# Shaping a two-helix minibinder against an Actinomycetes protein

The target is a ribose-phosphate pyrophosphokinase-like domain-containing protein from Actinomycetes: MITLQINGVPVRLNWTTFPDTARGASISGALPTNPVDATIFARPDFKKGVNEMLFDIGMVVNILRNINNRIYIKLLMPYIPYARQDRNMVGHDAFTLKVFAAMLNSYNLDSVVVVDPHSDVSTGLINNVKIITQADVIGTNPIAEVL

The starting design is a 65-residue minibinder: SKNPYSGLTKEEKEKIADILQKDEDKYFEKFVKAIADGSEAAKIIAKIALLKFIRLSKKIEEVLQ

Predicted structure:
Amino acid sequence: MITLQINGVPVRLNWTTFPDTARGASISGALPTNPVDATIFARPDFKKGVNEMLFDIGMVVNILRNINNRIYIKLLMPYIPYARQDRNMVGHDAFTLKVFAAMLNSYNLDSVVVVDPHSDVSTGLINNVKIITQADVIGTNPIAEVL
Amino acid sequence: SKNPYSGLTKEEKEKIADILQKDEDKYFEKFVKAIADGSEAAKIIAKIALLKFIRLSKKIEEVLQ
Repeated sequence: MITLQINGVPVRLNWTTFPDTARGASISGALPTNPVDATIFARPDFKKGVNEMLFDIGMVVNILRNINNRIYIKLLMPYIPYARQDRNMVGHDAFTLKVFAAMLNSYNLDSVVVVDPHSDVSTGLINNVKIITQADVIGTNPIAEVL
Repeated sequence: SKNPYSGLTKEEKEKIADILQKDEDKYFEKFVKAIADGSEAAKIIAKIALLKFIRLSKKIEEVLQ
């Protein structure tokens, strides 16, 4: 599931899945005046797979940069995929979290917010990442500065 | 050994994950709406919804492992 705000205002996304399973995205309706910042909210659909979320984020980033090539983009992705695939390389196994992070980094996001990642490896791999811990959520500490 | 779901079939795991994901979707949507609201009360709602979302996401990962 992907949702979008521009200048703090919810913006409707339309999704298409073609017969060959390729995906398309568009914005419908009016945009806020002077689009200068965007927040992408993303969570995986575990039936469709976590990789679809990554590609869908890329399509939204493409749309946003066509609207304003200098737009500030924050990604709120509380659940990070592949956190458990961050080590234990055996034989010729892929380092999947590194591949995921490299693809995400290619989007050049200004901020990426994740919650309580299983491993510290993701903090080293993802550019401009900000971590919210479970202690931060339960405690009295404000998380508004990160969001 | 430490995963209580390891004795289940792939189909049984997928059914549990579907139930959990429907519940997770509810909290994710509450989180998104609370961020859009932006009031002080909504910030508290966002915090609670975020916690519940993450706990469910980690449970789904454990089920599907």

The binder lays two helices across the site. The first rests on a largely hydrophobic patch around the target's F41 and L76 and meets the stretch from R43 to K47. The second runs from the target's V137 and I138, past V115 and P78, to Y79 and R84.

All structures here are computed, and each change in binding is a model's estimate of the interface, not a measurement. Mutations are always in the binder, and each design is compared with the working design, the best one so far.

## 1. F31Y

What does one added hydroxyl do in the first helix? F31Y is predicted to impair binding. The original phenylalanine nestles among the target's F41, L76 and L147, whereas the tyrosine design cannot be placed reliably on the target. A hydroxyl takes up room and needs a hydrogen-bond partner, and this greasy spot may offer neither.

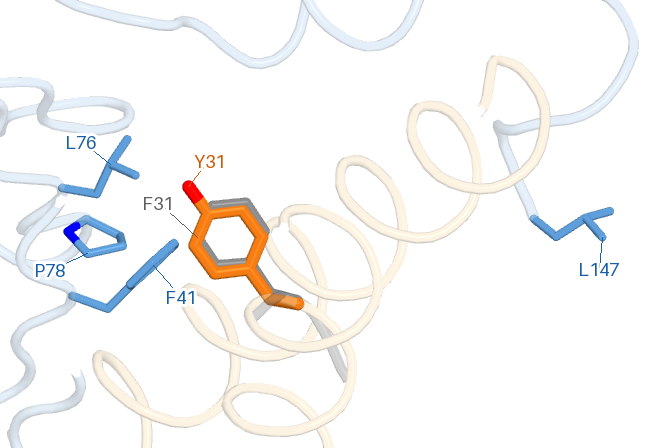
F31Y beside the target's F41, L76, P78 and L147, with the old side chain gray, the new one orange and target residues blue. Dashes in these pictures mark polar contacts in a single prediction; the description keeps to bonds found in a majority of the models.

## 2. E61Q

What if E61Q takes a charge off the second helix? Predicted binding hardly changes. The glutamate forms a salt bridge with the target's R84 and a hydrogen bond to Y79, while glutamine simply leans on Y79. Either those polar contacts are worth little, or a new salt bridge from the binder's E24 to the target's R43 compensates. The starting design stays.

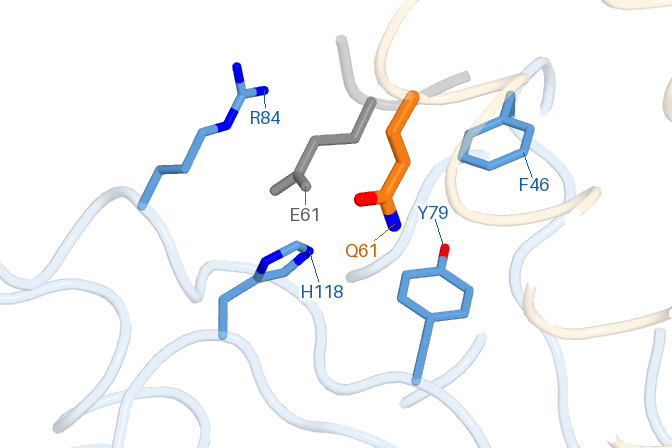
E61Q with the target's F46, Y79, R84 and H118.

## 3. F28I and L50F

Can an aromatic ring move between helices, through F28I and L50F? This design underperforms in silico. Originally, F28 spreads over the target's M1, F41, A42, R43 and P78, and L50 meets P78 and V115. The variant's placement is too uncertain to read. Both replacements are hydrophobic, so shape probably matters at one position or both.

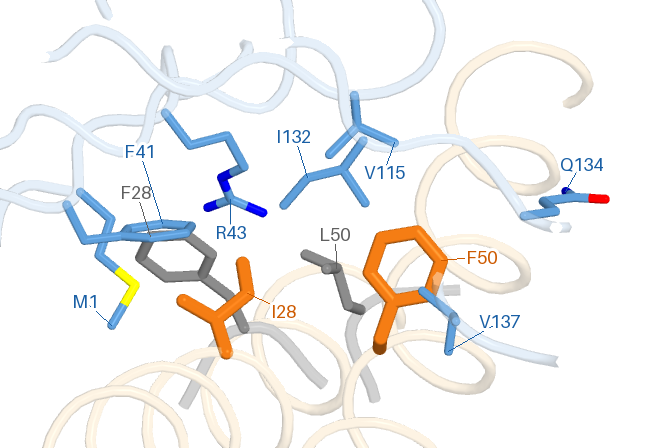
F28I and L50F with the target's M1, F41, R43, V115, I132, Q134 and V137.

## 4. A36Q and K47L

How does the binder respond to A36Q in the first helix and K47L in the second? It scores about level with the working design. Glutamine settles against the target's Q5 and P10, which alanine only grazes. Leucine gives up the lysine's hydrogen bonds to the backbone of the target's V137 and G139. Gain and loss may cancel, or both may be small. Neither mutation is kept.

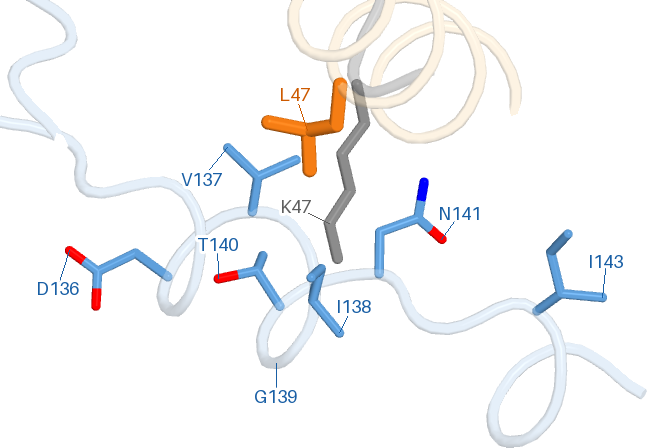
K47L beside the target's D136 to N141 and I143.

## 5. F28E and L50Y

What happens with the more polar side chains of F28E and L50Y? The pair is predicted to diminish binding, and the model finds no dependable arrangement for the complex. Glutamate could in principle pair with the target's R43, but it cannot cover M1, F41 and P78 as a ring does. Tyrosine may also be too bulky for the leucine's place near V115. The two effects cannot be separated.

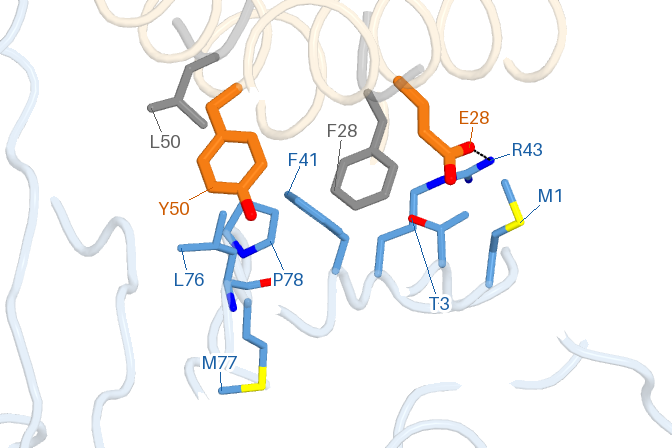
F28E and L50Y with the target's M1, T3, F41, R43, L76, M77 and P78.

## 6. F28H and V32A

What about a different ring and a shorter neighbor, F28H and V32A? The result is expected to be a weaker binder. Both original residues lie against the target's F41, and the variant's position is uncertain. Histidine is smaller and more polar than phenylalanine, and alanine offers less surface than valine, so F41 plausibly loses hydrophobic cover. F28 and V32 stay.

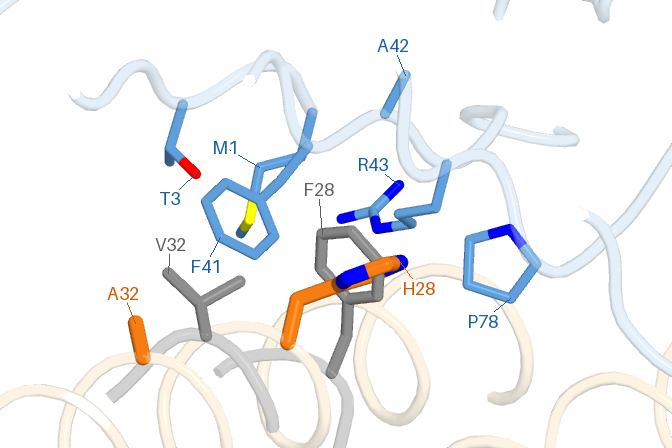
F28H and V32A laid onto the earlier design's pose, with the target's M1, T3, F41, A42, R43 and P78.

## 7. E24Y and D25N

What follows when E24Y and D25N replace two acids in the first helix? Together they are predicted to boost binding greatly. Where glutamate only brushes the target's R43 and F46, tyrosine lies against R43, P44 and F46. Asparagine trades the aspartate's salt bridge with R43 for a hydrogen bond and close packing. The binder's L50 also shifts from the target's P78 toward I132 and V137.

An arginine offers a flat face and a hydrocarbon stalk as well as a charge, and covering these may be worth more than an exposed ion pair. The credit belongs to both mutations jointly, and both enter the working design.

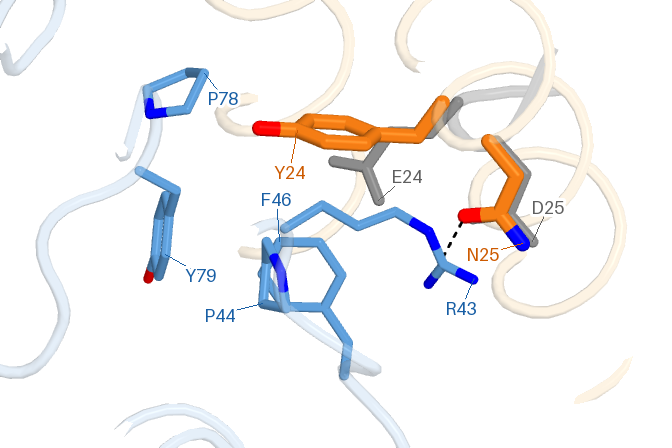
E24Y and D25N with the target's R43, P44, F46, P78 and Y79.

## 8. D18S and F53L

Suppose each helix gets a smaller residue, with D18S and F53L? This design scores below the working design. Serine cannot reproduce the aspartate's salt bridge to the target's K47 and makes no lasting contact. Leucine still meets the target's P78, though a ring generally stacks more broadly on proline. Either change could be responsible.

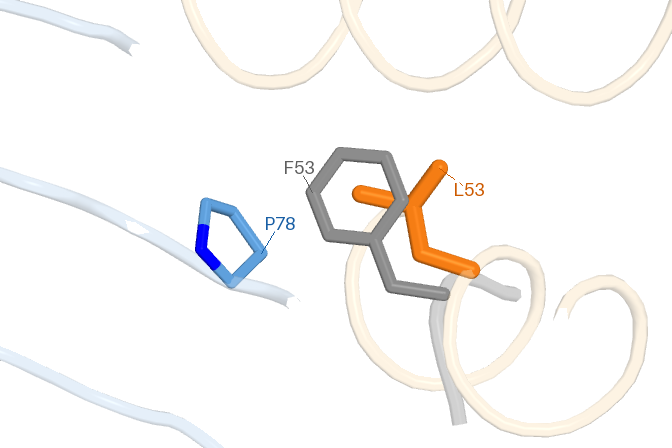
F53L beside the target's P78.

## 9. K47F and S57A

How does a more hydrophobic second helix fare, with K47F and S57A? It underperforms badly in silico. Phenylalanine touches the target's V137 but lacks the lysine's backbone hydrogen bonds, while alanine meets Y79 as serine does. The design containing K47L lacked those bonds too and held level, so their loss is an incomplete explanation. The binder's L50 also leaves the target's I132 and V137, hinting that the helix sits differently.

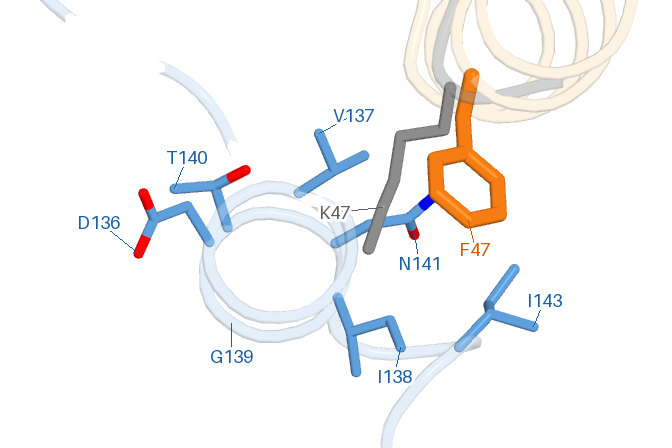
K47F beside the target's D136 to N141 and I143.

## 10. A17L

Does a longer side chain in the first helix, A17L, make a difference? It is predicted to improve binding. Alanine has no consistent partner, but leucine reaches the target's F46, plausibly extending the hydrophobic edge of the interface. Farther away, the binder's K43 and A46 now meet the target's I143. The binder's E61 loses its salt bridge to R84, again suggesting that this pairing is dispensable. L17 joins the working design.

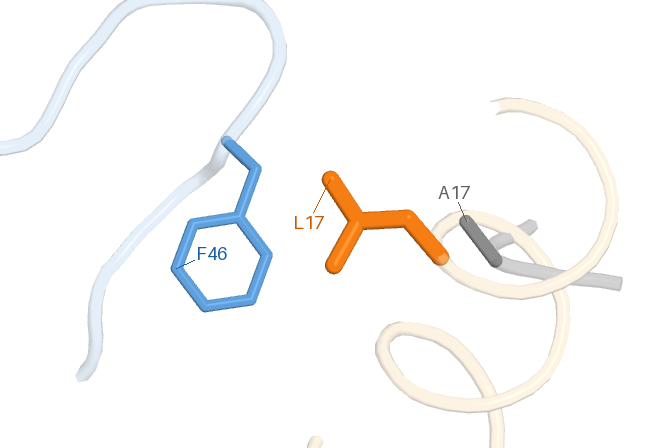
A17L beside the target's F46.

## 11. F31L and L51A

What comes of trimming two hydrophobic residues, through F31L and L51A? Predicted binding diminishes. Leucine at 31 loses the ring's contacts with the target's F41, L76 and L147 and only skims P78. Alanine at 51 hardly reaches the target's V137, which the original leucine rests against. Both changes probably leave nonpolar surface underfilled, and neither is carried forward.

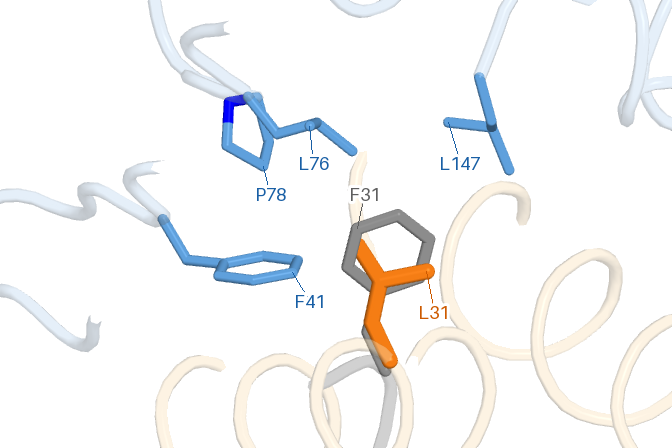
F31L with the target's F41, L76, P78 and L147.

## 12. Q21N and L50D

What do Q21N, a shorter amide, and L50D, a new acid, do together? They are predicted to impair binding severely. Asparagine loses the glutamine's hydrogen bond to the target's P44 backbone, but keeps the one to F46 and adds bonds to R43 and D45. Aspartate largely abandons the leucine's contacts with the target's I132, V137 and L147. A charge facing that oily surface is the likelier culprit, though it is not tested alone.

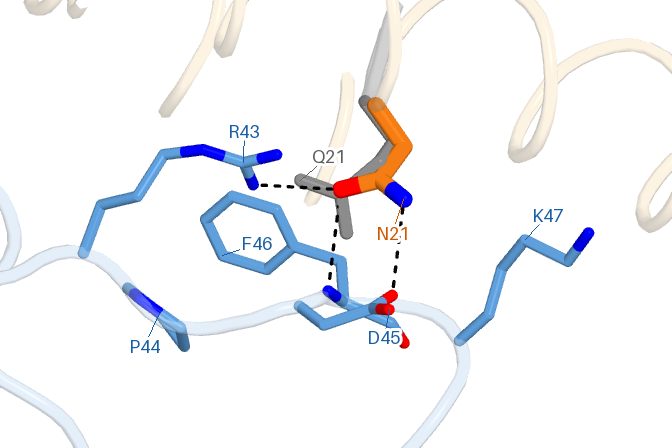
Q21N with the target's R43, P44, D45, F46 and K47.

## 13. S57N and L64I

How about S57N and L64I, toward the end of the second helix? This design outperforms the working design in silico. Serine makes only glancing contact with the target's Y79, whereas asparagine hydrogen-bonds to the backbone of P78 and V115. Isoleucine, like leucine, stays at the fringe near Y79. The amide is thus the more plausible source of the gain, although the binder's Y24 also picks up the target's P44 and P78. Both mutations are kept.

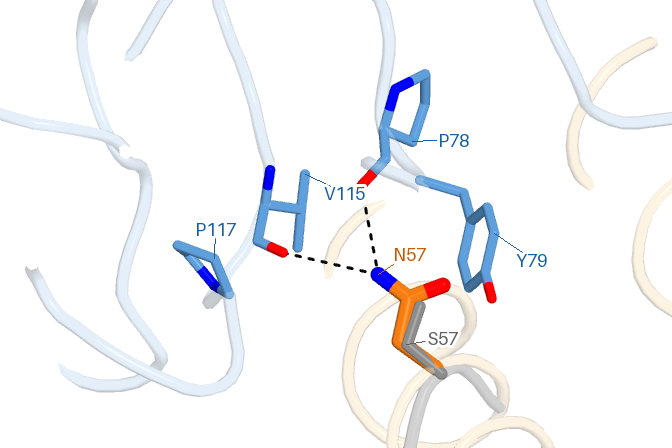
S57N with the target's P78, Y79, V115 and P117.

## 14. Q21R and A36Q

What is the effect of lengthening two first-helix residues with Q21R and A36Q? The design is expected to be a weaker binder. Arginine still touches the target's F46 but loses the glutamine's hydrogen bonds to the backbone of P44 and F46. Position 36 meets the target's P10 either way. The binder's Y24 also slips off the target's P44 and P78. Suspicion falls mainly on Q21R, without proof.

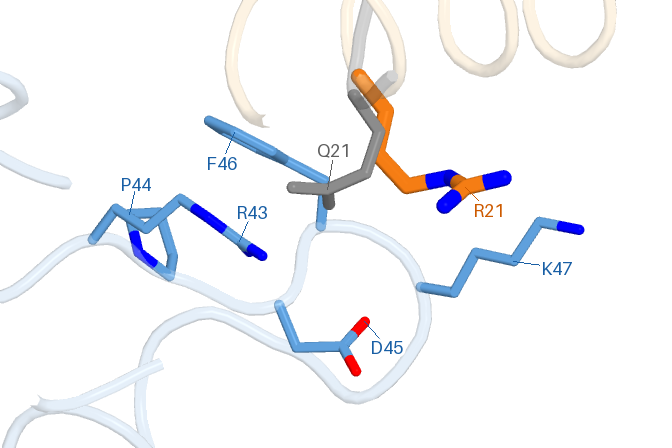
Q21R with the target's R43, P44, D45, F46 and K47.

## 15. F53Q and I64W

Can the second helix give up one ring and gain another, with F53Q and I64W? The variant scores far below the working design. Glutamine scarcely meets the target's P78, against which phenylalanine sits, and the binder's Y24 loses P78 as well. Tryptophan loses even the isoleucine's light touch on the target's Y79. Uncovering the proline may be costly, and the added bulk finds no partner to offset it.

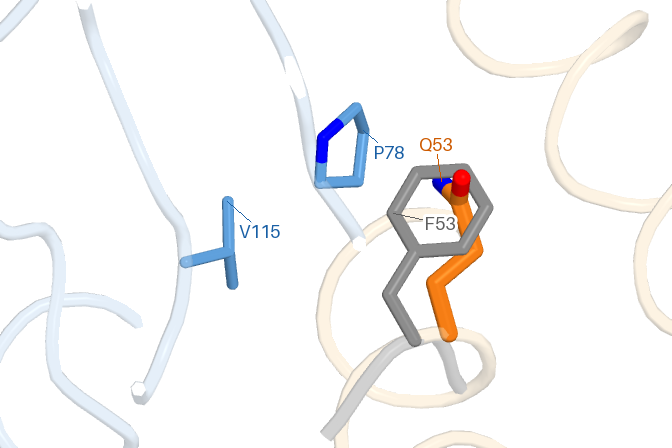
F53Q with the target's P78 and V115.

## 16. L17Y and N57Q

What happens when L17Y and N57Q enlarge two recently changed positions? Predicted binding diminishes sharply. Tyrosine loses the leucine's by now slight contact with the target's F46, and the binder's D18 loses its salt bridge to the target's K47. Yet glutamine keeps the hydrogen bonds to the target's P78 and V115 backbone and adds one to Y79. The contacts do not readily explain so large a drop, and L17 and N57 stay.

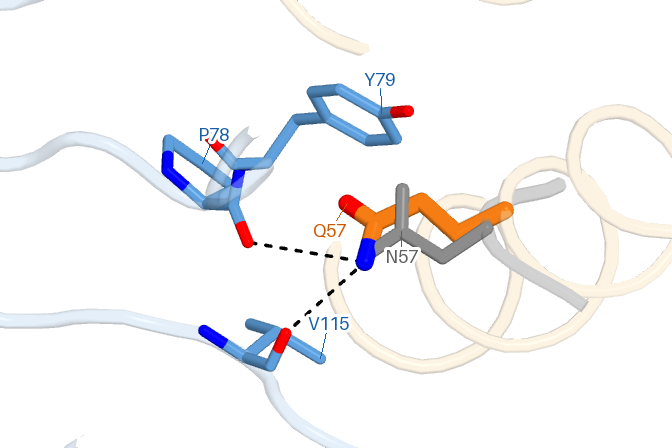
N57Q with the target's P78, Y79 and V115.

## 17. L51I and I54Q

How does the middle of the second helix take L51I and I54Q? Predicted binding is essentially unchanged. Isoleucine at 51 meets the target's V137 just as leucine does. Glutamine at 54 gives up the target's V115 but stays against D116 and Q134 and hydrogen-bonds to D116. This partly polar spot seems to accept either kind of side chain. The working design stands.

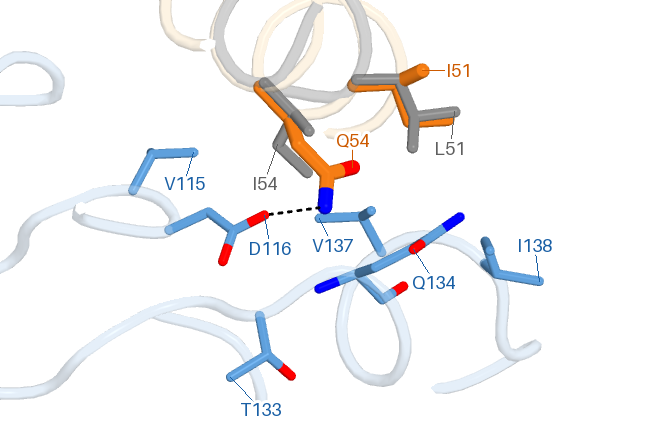
L51I and I54Q with the target's V115, D116, T133, Q134, V137 and I138.

## What this target wants

The best design overall is design 13, which carries A17L, E24Y, D25N, S57N and L64I and scores far above the start, with a confidently modelled interface: SKNPYSGLTKEEKEKILDILQKDYNKYFEKFVKAIADGSEAAKIIAKIALLKFIRLNKKIEEVIQ

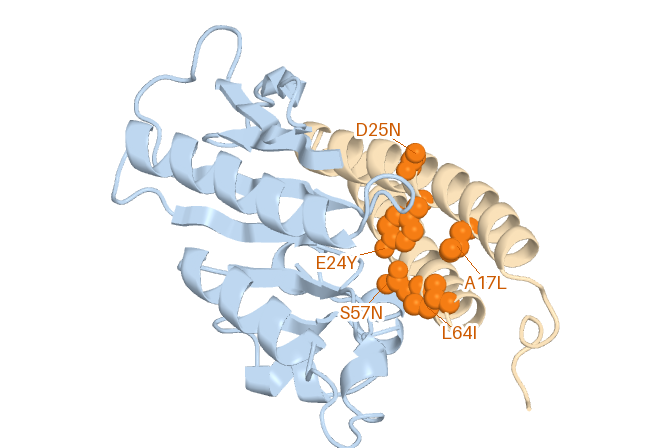
The final complex, with the target pale blue, the binder pale orange and the side chains that differ from the start as orange spheres.

The predictions favor a hydrophobic center. In the binder, that means F28, F31 and V32 over the target's F41, L50 and an aliphatic residue at 51 against its V137, and F53 on its P78. Only position 31 among these is tested alone, so the others rest on paired mutations.

Around that center, the predictions favor the binder's Y24 and N25 together at the target's R43, and leucine at 17 near the target's F46. They also favor amides that reach the target's backbone: Q21 to P44 and F46, and N57 to P78 and V115. The binder's D18 and K47 are reasonable to retain, while positions 54 and 61 appear more tolerant.

The changes to avoid, by these predictions, are a hydroxyl on F31, charged or polar replacements in the hydrophobic center, and shrinking the side chains that fill it. Designs adding a large ring at 17, 47, 50 or 64 also score lower, though always alongside another mutation. Close fit appears to count for more on this surface than extra bulk or extra salt bridges.